Reading a nanobody interface on YgiN

A phenylalanine on a helix of YgiN, a quinol monooxygenase from Gallaecimonas pentaromativorans, marks a site where greasy helix residues meet a strand, with polar side chains around the rim. The binder is a nanobody, numbered sequentially along its chain. All structures and outcomes here are computer predictions, not laboratory measurements.

Target: MHEELAVVATIVAEQGFEAEVLAALKAVELKTQDEDGCLYYHLYRDSADSTRLVMLERWRDQAALDAHIAAAPFQALAQALEGKAQLQVTTLSREP

Starting design: QVQLVESGGGLVQPGGSLRLSCAASGFDIRFYNMAWFRQAPGKEREGVSWLRVVGGSTTYVDSVKDRFTISRHNANNTVYLQMNMLKPEDTAIYYCAAANLFIRGIGSEAFDYWGQGTQVTVSS

Predicted complex (target, then binder):
Amino acid sequence: MHEELAVVATIVAEQGFEAEVLAALKAVELKTQDEDGCLYYHLYRDSADSTRLVMLERWRDQAALDAHIAAAPFQALAQALEGKAQLQVTTLSREP
Amino acid sequence: QVQLVESGGGLVQPGGSLRLSCAASGFDIRFYNMAWFRQAPGKEREGVSWLRVVGGSTTYVDSVKDRFTISRHNANNTVYLQMNMLKPEDTAIYYCAAANLFIRGIGSEAFDYWGQGTQVTVSS
Repeated sequence: MHEELAVVATIVAEQGFEAEVLAALKAVELKTQDEDGCLYYHLYRDSADSTRLVMLERWRDQAALDAHIAAAPFQALAQALEGKAQLQVTTLSREP
Repeated sequence: QVQLVESGGGLVQPGGSLRLSCAASGFDIRFYNMAWFRQAPGKEREGVSWLRVVGGSTTYVDSVKDRFTISRHNANNTVYLQMNMLKPEDTAIYYCAAANLFIRGIGSEAFDYWGQGTQVTVSS
């Protein structure tokens, strides 16, 4: 049985914070590549709506995602972006 | 469709215990600040307990400290409120709420998603 998770995180910066939000997301993209259980972690811009950034992620299992949320790179991002962006996240299970 | 569904409420005698559950769908609770609020008859809705993404911290209103414990089970996408040593003044409708992790506020206005509530009645 496949335990892999996919995550689609959509981020829209508040007005005036666009460059800061982008830079912070690029930093977490780089730092997350080496985390145990990170299978894919890359930042994209919505080609039809340039205000929307999307982090596409794949994680080996639930524990890997839990560890990512607790890890310093994600925690620093979350703290730095308080009040500066809107976030919507969908987590997906792979269809067998 | 985002949904929060509370369960586990009921009638209990003073000193008793209940465990409330909040099953979330349409979003992953790992990425949201989660909270329990309550509203007693004739009173304003008040925050009871908060579980934040940043720092993984839990906090409680003073009146429930050491009696209530908020927790979560990420794999089941569920948040819990363990309520011990219940008192008549704990009688209320209890609501689960969720806010985007980038939101710092603790009041009801800071939370985007709400359940329909579960009734807790503490009476002899």

Each step mutates the working design, the best so far, and is compared with it.

Problem: Binder Asn100, in CDR3, hydrogen-bonds to the backbone of target Leu87. Would Asn100Phe strengthen the grip?

Solution: No, the predicted grip is far weaker. The ring lies against target Ala85, Gln86 and Leu87 but cannot make the hydrogen bond. A large, wholly nonpolar group probably suits this strand edge poorly.

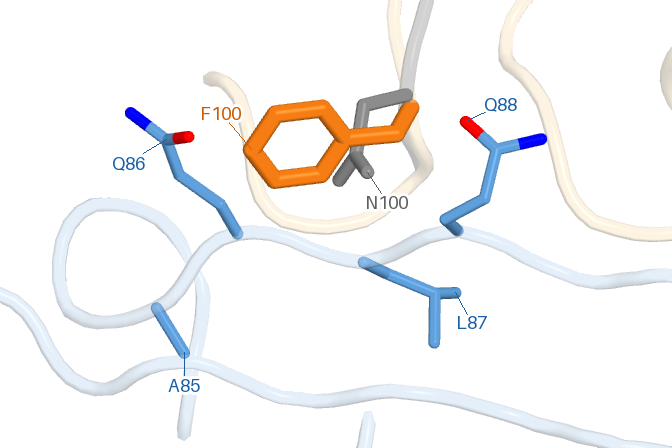
Asn100Phe beside target Ala85, Gln86 and Leu87, with the old side chain gray, the new one orange and the target blue. Here and below, any dashes link polar atoms that lie close in one sampled model; the discussion ignores those that don't recur across predictions.

Problem: Binder Tyr32, in CDR1, grazes target Val89, while Val53, in CDR2, makes a backbone hydrogen bond with target Gln75. Do Tyr32Met and Val53Asn together impair binding?

Solution: Yes, predicted binding is badly impaired. Met32 finds no lasting contact, and Asn53 loses the bond, only brushing target Ile69, Phe74 and Gln75. A polar amide may fit badly there, but either mutation could be responsible.

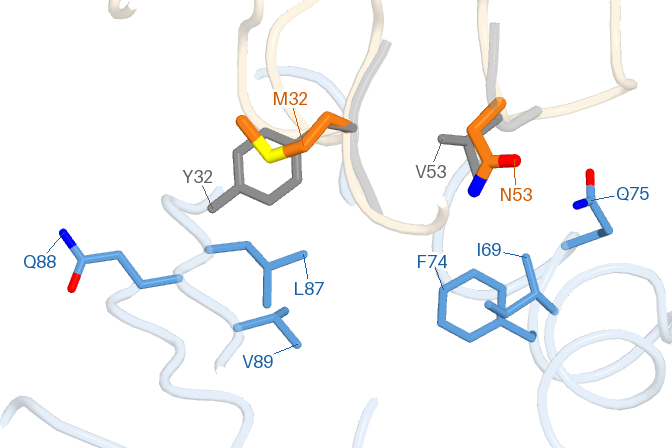
Tyr32Met and Val53Asn with target Ile69, Phe74, Gln75 and Val89.

Problem: Binder Leu101, in CDR3, nestles against target Phe74, Ala78 and Leu87. What would you expect from Leu101Trp?

Solution: Expect much weaker binding. Tryptophan keeps target Ala78 and Leu87 and reaches Leu81, but leaves Phe74. The indole is probably too bulky to sit where leucine does.

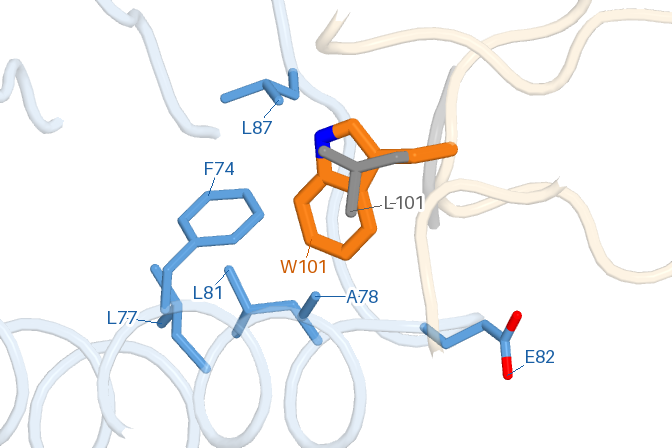
Leu101Trp among target Phe74, Ala78, Leu81 and Leu87.

Problem: Binder Val54, in CDR2, rests on target Ala78 and Gln79. Is Val54Asn a gain or a loss?

Solution: A predicted loss. Asparagine touches the same residues, while binder Asn100 loses its hydrogen bond. This helix surface seems to prefer a nonpolar neighbor, since an amide gives up water to lie against it.

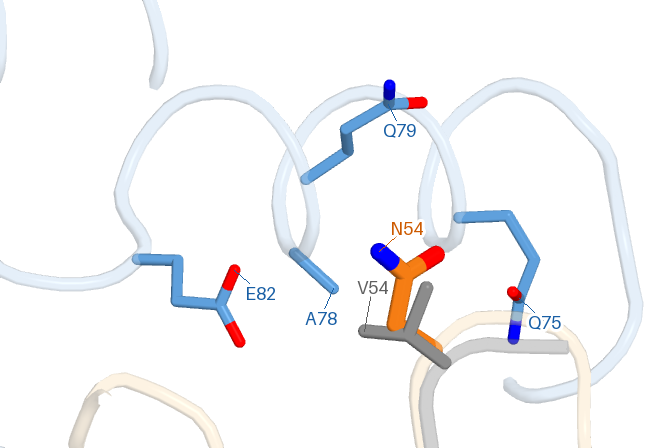
Val54Asn against target Ala78 and Gln79.

Problem: Binder Gly55, in CDR2, makes a backbone hydrogen bond with target Gln75. Does Gly55Leu strengthen the hold?

Solution: No, predicted binding stays roughly where it was. The bond survives and leucine adds no contact, suggesting that the main chain does the work. Binder Asn100 again loses its bond, so that link alone seems dispensable.

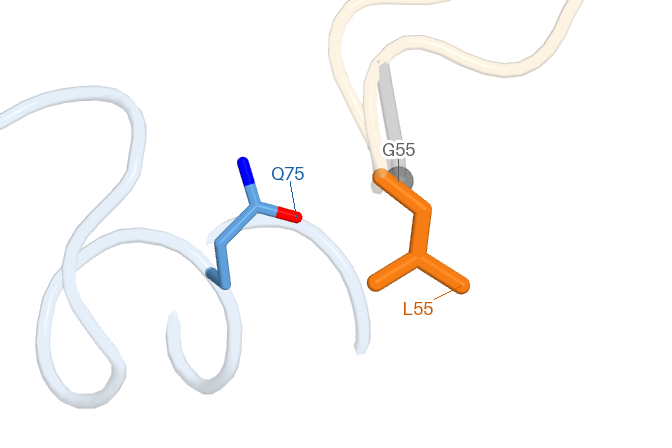
Gly55Leu near target Gln75.

Problem: Binder Gly55 bonds to target Gln75, while Ile103, in CDR3, has no lasting target contact. Would a variant with Gly55Asp and Ile103Thr be preferred over the working design?

Solution: No, neither is predicted to bind better. Asp55 keeps the backbone bond, and Thr103 only skims target Glu82. Both side chains probably stay exposed enough to tolerate polarity.

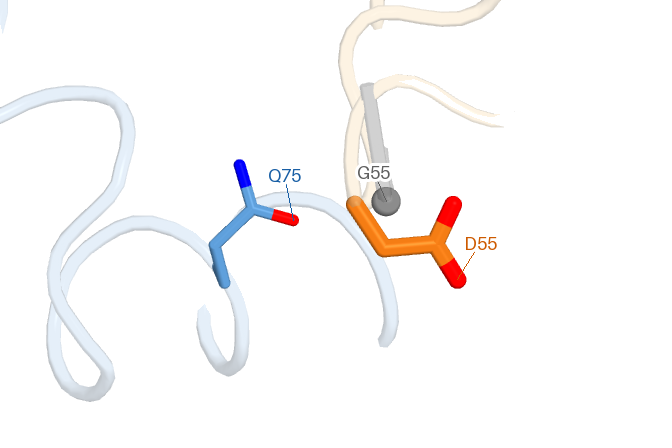
Gly55Asp near target Gln75.

Problem: Binder Leu101 covers target Phe74, Ala78 and Leu87. Its neighbor Phe102 lies on target Leu81, Ala85, Gln86 and Leu87 and bonds backbone to backbone with Gly83. Would Leu101Gln with Phe102Ser tighten the grip?

Solution: No, the modelled grip weakens greatly. Both new residues make only glancing contact, and binder Asp28 and Tyr32 instead bond to the backbone of target Val89. Polar replacements probably strip away the hydrophobic anchor, though their individual shares are unknown.

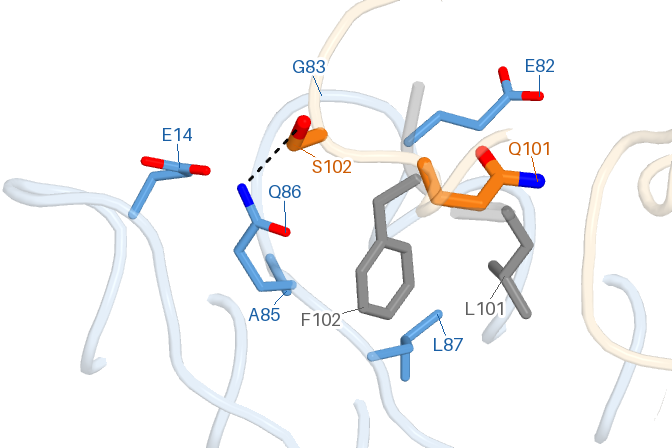
Leu101Gln and Phe102Ser near target Gly83, Ala85 and Leu87, with the old binder laid onto the new pose.

Problem: Binder Arg30, in CDR1, forms a salt bridge with target Asp66, hydrogen-bonds to Gln62 and leans on Leu65 and Ile69. Does Arg30Lys impair binding?

Solution: Yes, predicted binding is impaired. Lysine keeps target Asp66 and Ile69 but loses Gln62 and Leu65, and binder Asn74 and Asn100 lose their hydrogen bonds. Charge alone seems insufficient without arginine's reach and broad tip.

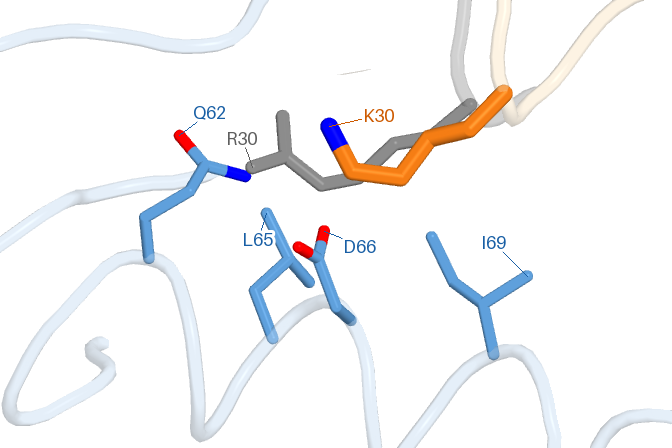
Arg30Lys with target Gln62, Leu65, Asp66 and Ile69.

Problem: Binder Val53 engages target Gln75 through a backbone hydrogen bond. What would you expect from Val53Ile?

Solution: Expect stronger binding, and the mutation joins the working design. The bond persists and no new contact appears, so the contacts do not explain the gain. The extra carbon may fill space near target Ile69 and Phe74.

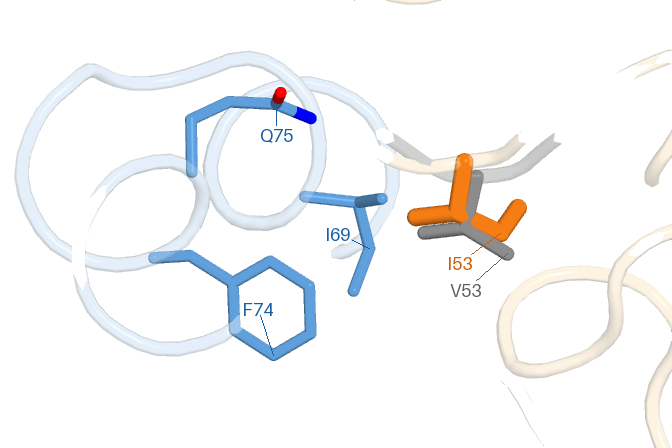
Val53Ile near target Ile69, Phe74 and Gln75.

Problem: Binder Phe31, in CDR1, sits against target Ile69, Phe74 and Val89. Is Phe31Gly a gain or a loss?

Solution: A large predicted loss, with no reliable placement of the binder on the target. Removing the ring probably empties a hydrophobic hollow between helix and strand, and glycine may also loosen the loop.

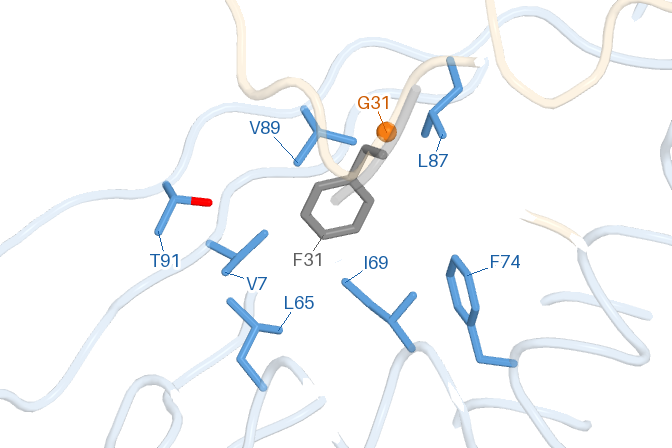
Phe31Gly with target Ile69, Phe74 and Val89.

Problem: Binder Ile103 makes no lasting contact with the target. Does Ile103Thr, on its own, strengthen the hold?

Solution: No, computed binding hardly moves. Threonine at most brushes target Glu82, so this position appears peripheral.

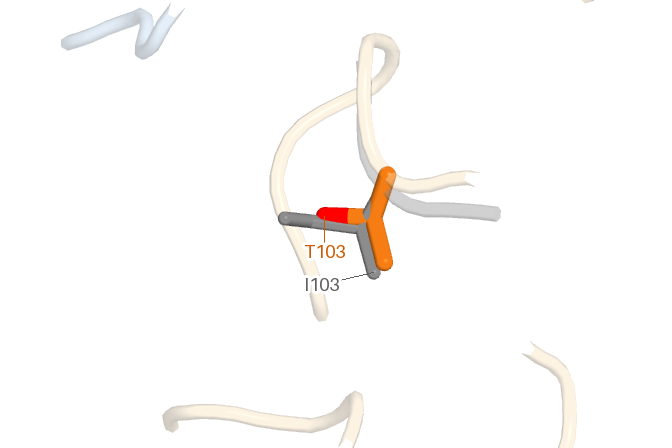
Ile103Thr, with no target residue close enough to be drawn.

Problem: Binder Gly55 still makes its backbone bond with target Gln75. Would Gly55Pro be preferred over the working design?

Solution: No, the working design is predicted to bind far better. The bond disappears, leaving only faint contact. Unlike leucine and aspartate, proline has no backbone NH and restricts the loop's shape, and either could explain the loss.

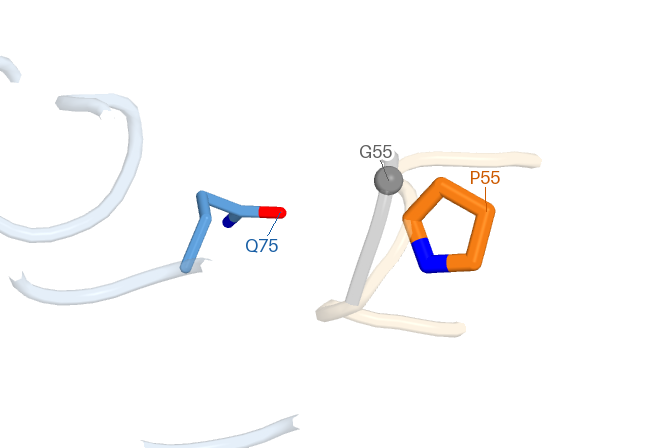
Gly55Pro near target Gln75.

Problem: Neither binder Tyr32 nor Asp112, in CDR3, touches the target consistently in the working design. Would Tyr32Phe with Asp112Ala strengthen the grip?

Solution: Yes, predicted binding strengthens, and both are carried forward. Neither new residue makes lasting contact, but binder Phe102 now reaches target Ile11. The effect may come indirectly through loop positioning, and cannot be assigned to either mutation.

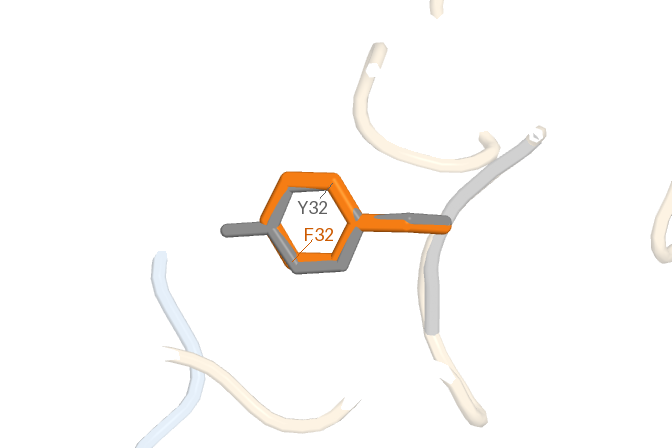
Tyr32Phe, with no target residue close enough to be drawn.

Problem: Binder Asn100 now simply rests against target Leu87. Does Asn100His impair binding?

Solution: No, it improves predicted binding and enters the working design. Histidine lies against target Gln86 and Leu87 and hydrogen-bonds to Gln86. Its smaller, polar ring probably succeeds where phenylalanine does not by offering both a flat face and a bonding partner.

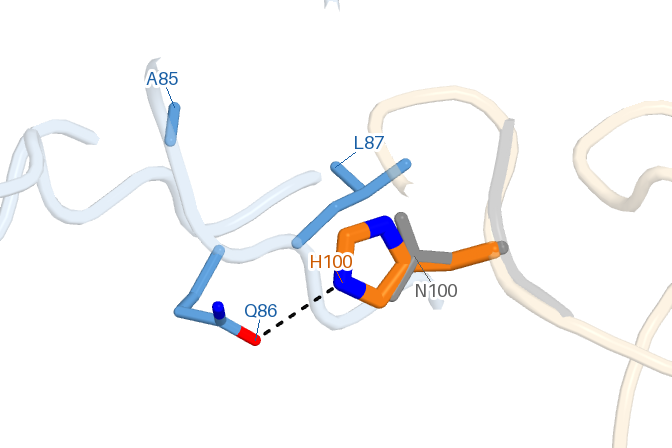
Asn100His beside target Ala85, Gln86 and Leu87.

Problem: Binder Asp28, in CDR1, touches and hydrogen-bonds to target Thr91. Binder Phe102 contacts target Ile11, Leu81, Ala85 and Leu87 and bonds to the Gly83 backbone. What would you expect from Asp28Trp with Phe102Leu?

Solution: Expect far weaker binding. Trp28 only grazes Thr91. Leu102 keeps the backbone bond and adds target Ala78 and Glu82 but misses Ile11, while binder Phe31 slips off target Phe74. Bulk at 28 or lost reach at 102 could be the cause.

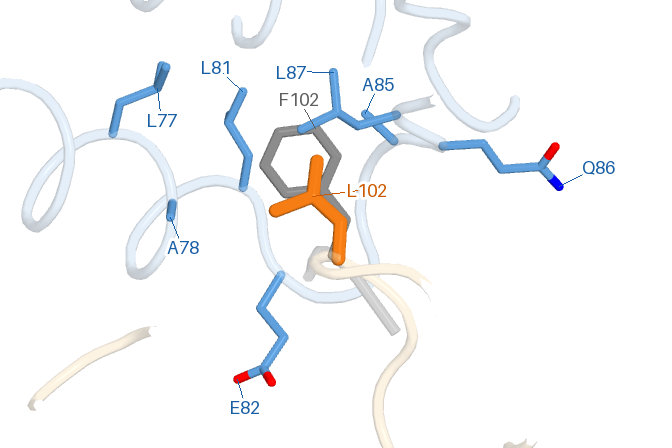
Phe102Leu among target Ala78, Leu81, Glu82, Ala85 and Leu87.

Problem: Binder Phe102 spans target Ile11, Leu81, Ala85 and Leu87, with its backbone bonded to Gly83. Is Phe102Ile alone a gain or a loss?

Solution: A heavy predicted loss. Isoleucine gains target Glu82 but loses Ile11 and the Gly83 bond, and binder His100 comes away from Gln86 and Leu87. Hydrophobicity alone seems inadequate, as this pocket probably needs the ring's length and flat shape.

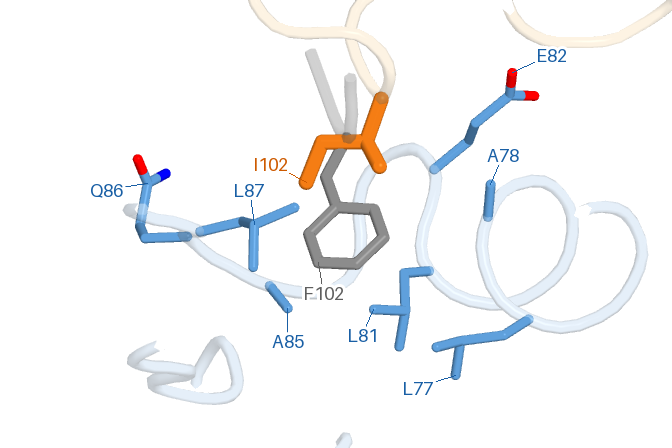
Phe102Ile among target Leu81, Glu82, Ala85 and Leu87.

Problem: Binder Asp28 lies against target Thr91 and hydrogen-bonds to it. Does Asp28Pro strengthen the hold?

Solution: No, predicted binding stays about level, and the working design keeps aspartate. Proline gives up the bond but rests on target Val89 and Thr91, apparently an even trade.

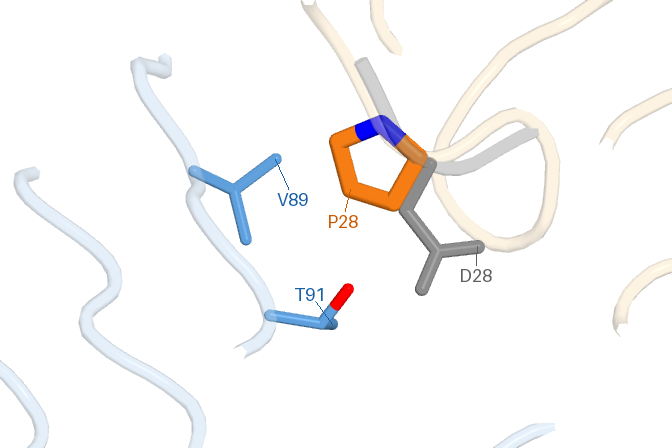
Asp28Pro beside target Val89 and Thr91.

The best design carries Tyr32Phe, Val53Ile, Asn100His and Asp112Ala. It is predicted to bind far better than the starting design, with a confidently modelled interface.

Final design: QVQLVESGGGLVQPGGSLRLSCAASGFDIRFFNMAWFRQAPGKEREGVSWLRIVGGSTTYVDSVKDRFTISRHNANNTVYLQMNMLKPEDTAIYYCAAAHLFIRGIGSEAFAYWGQGTQVTVSS

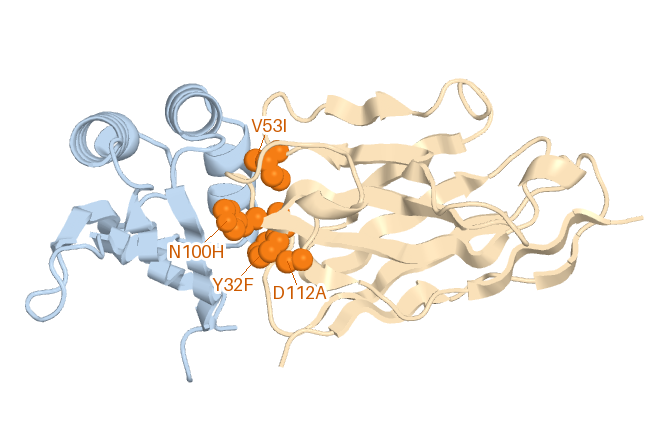
The whole final complex, with the target pale blue, the binder pale orange and the side chains that differ from the start as orange spheres.

The predictions favor a closely fitted hydrophobic core. Binder Phe31 covers target Val7, Ile69, Phe74 and Val89, Leu101 sits on target Phe74, Ala78 and Leu87, and Phe102 reaches target Ile11, Leu81, Ala85 and Leu87. Keep aromatic rings at 31 and 102 and a medium aliphatic chain at 101, with isoleucine at 53 and valine at 54 alongside.

At the rim, they favor arginine at binder position 30 for target Asp66, histidine at 100 for target Gln86, and a CDR2 backbone able to bond with target Gln75. Binder Arg52 and Arg104 flank target Glu82, though neither is tested. Phe32 and Ala112 are supported only as a pair, while positions 28, 55 and 103 allow some variation. The predictions argue against removing or shrinking the anchoring rings, tryptophan at 101, phenylalanine at 100, asparagine at 54, lysine at 30 and proline at 55.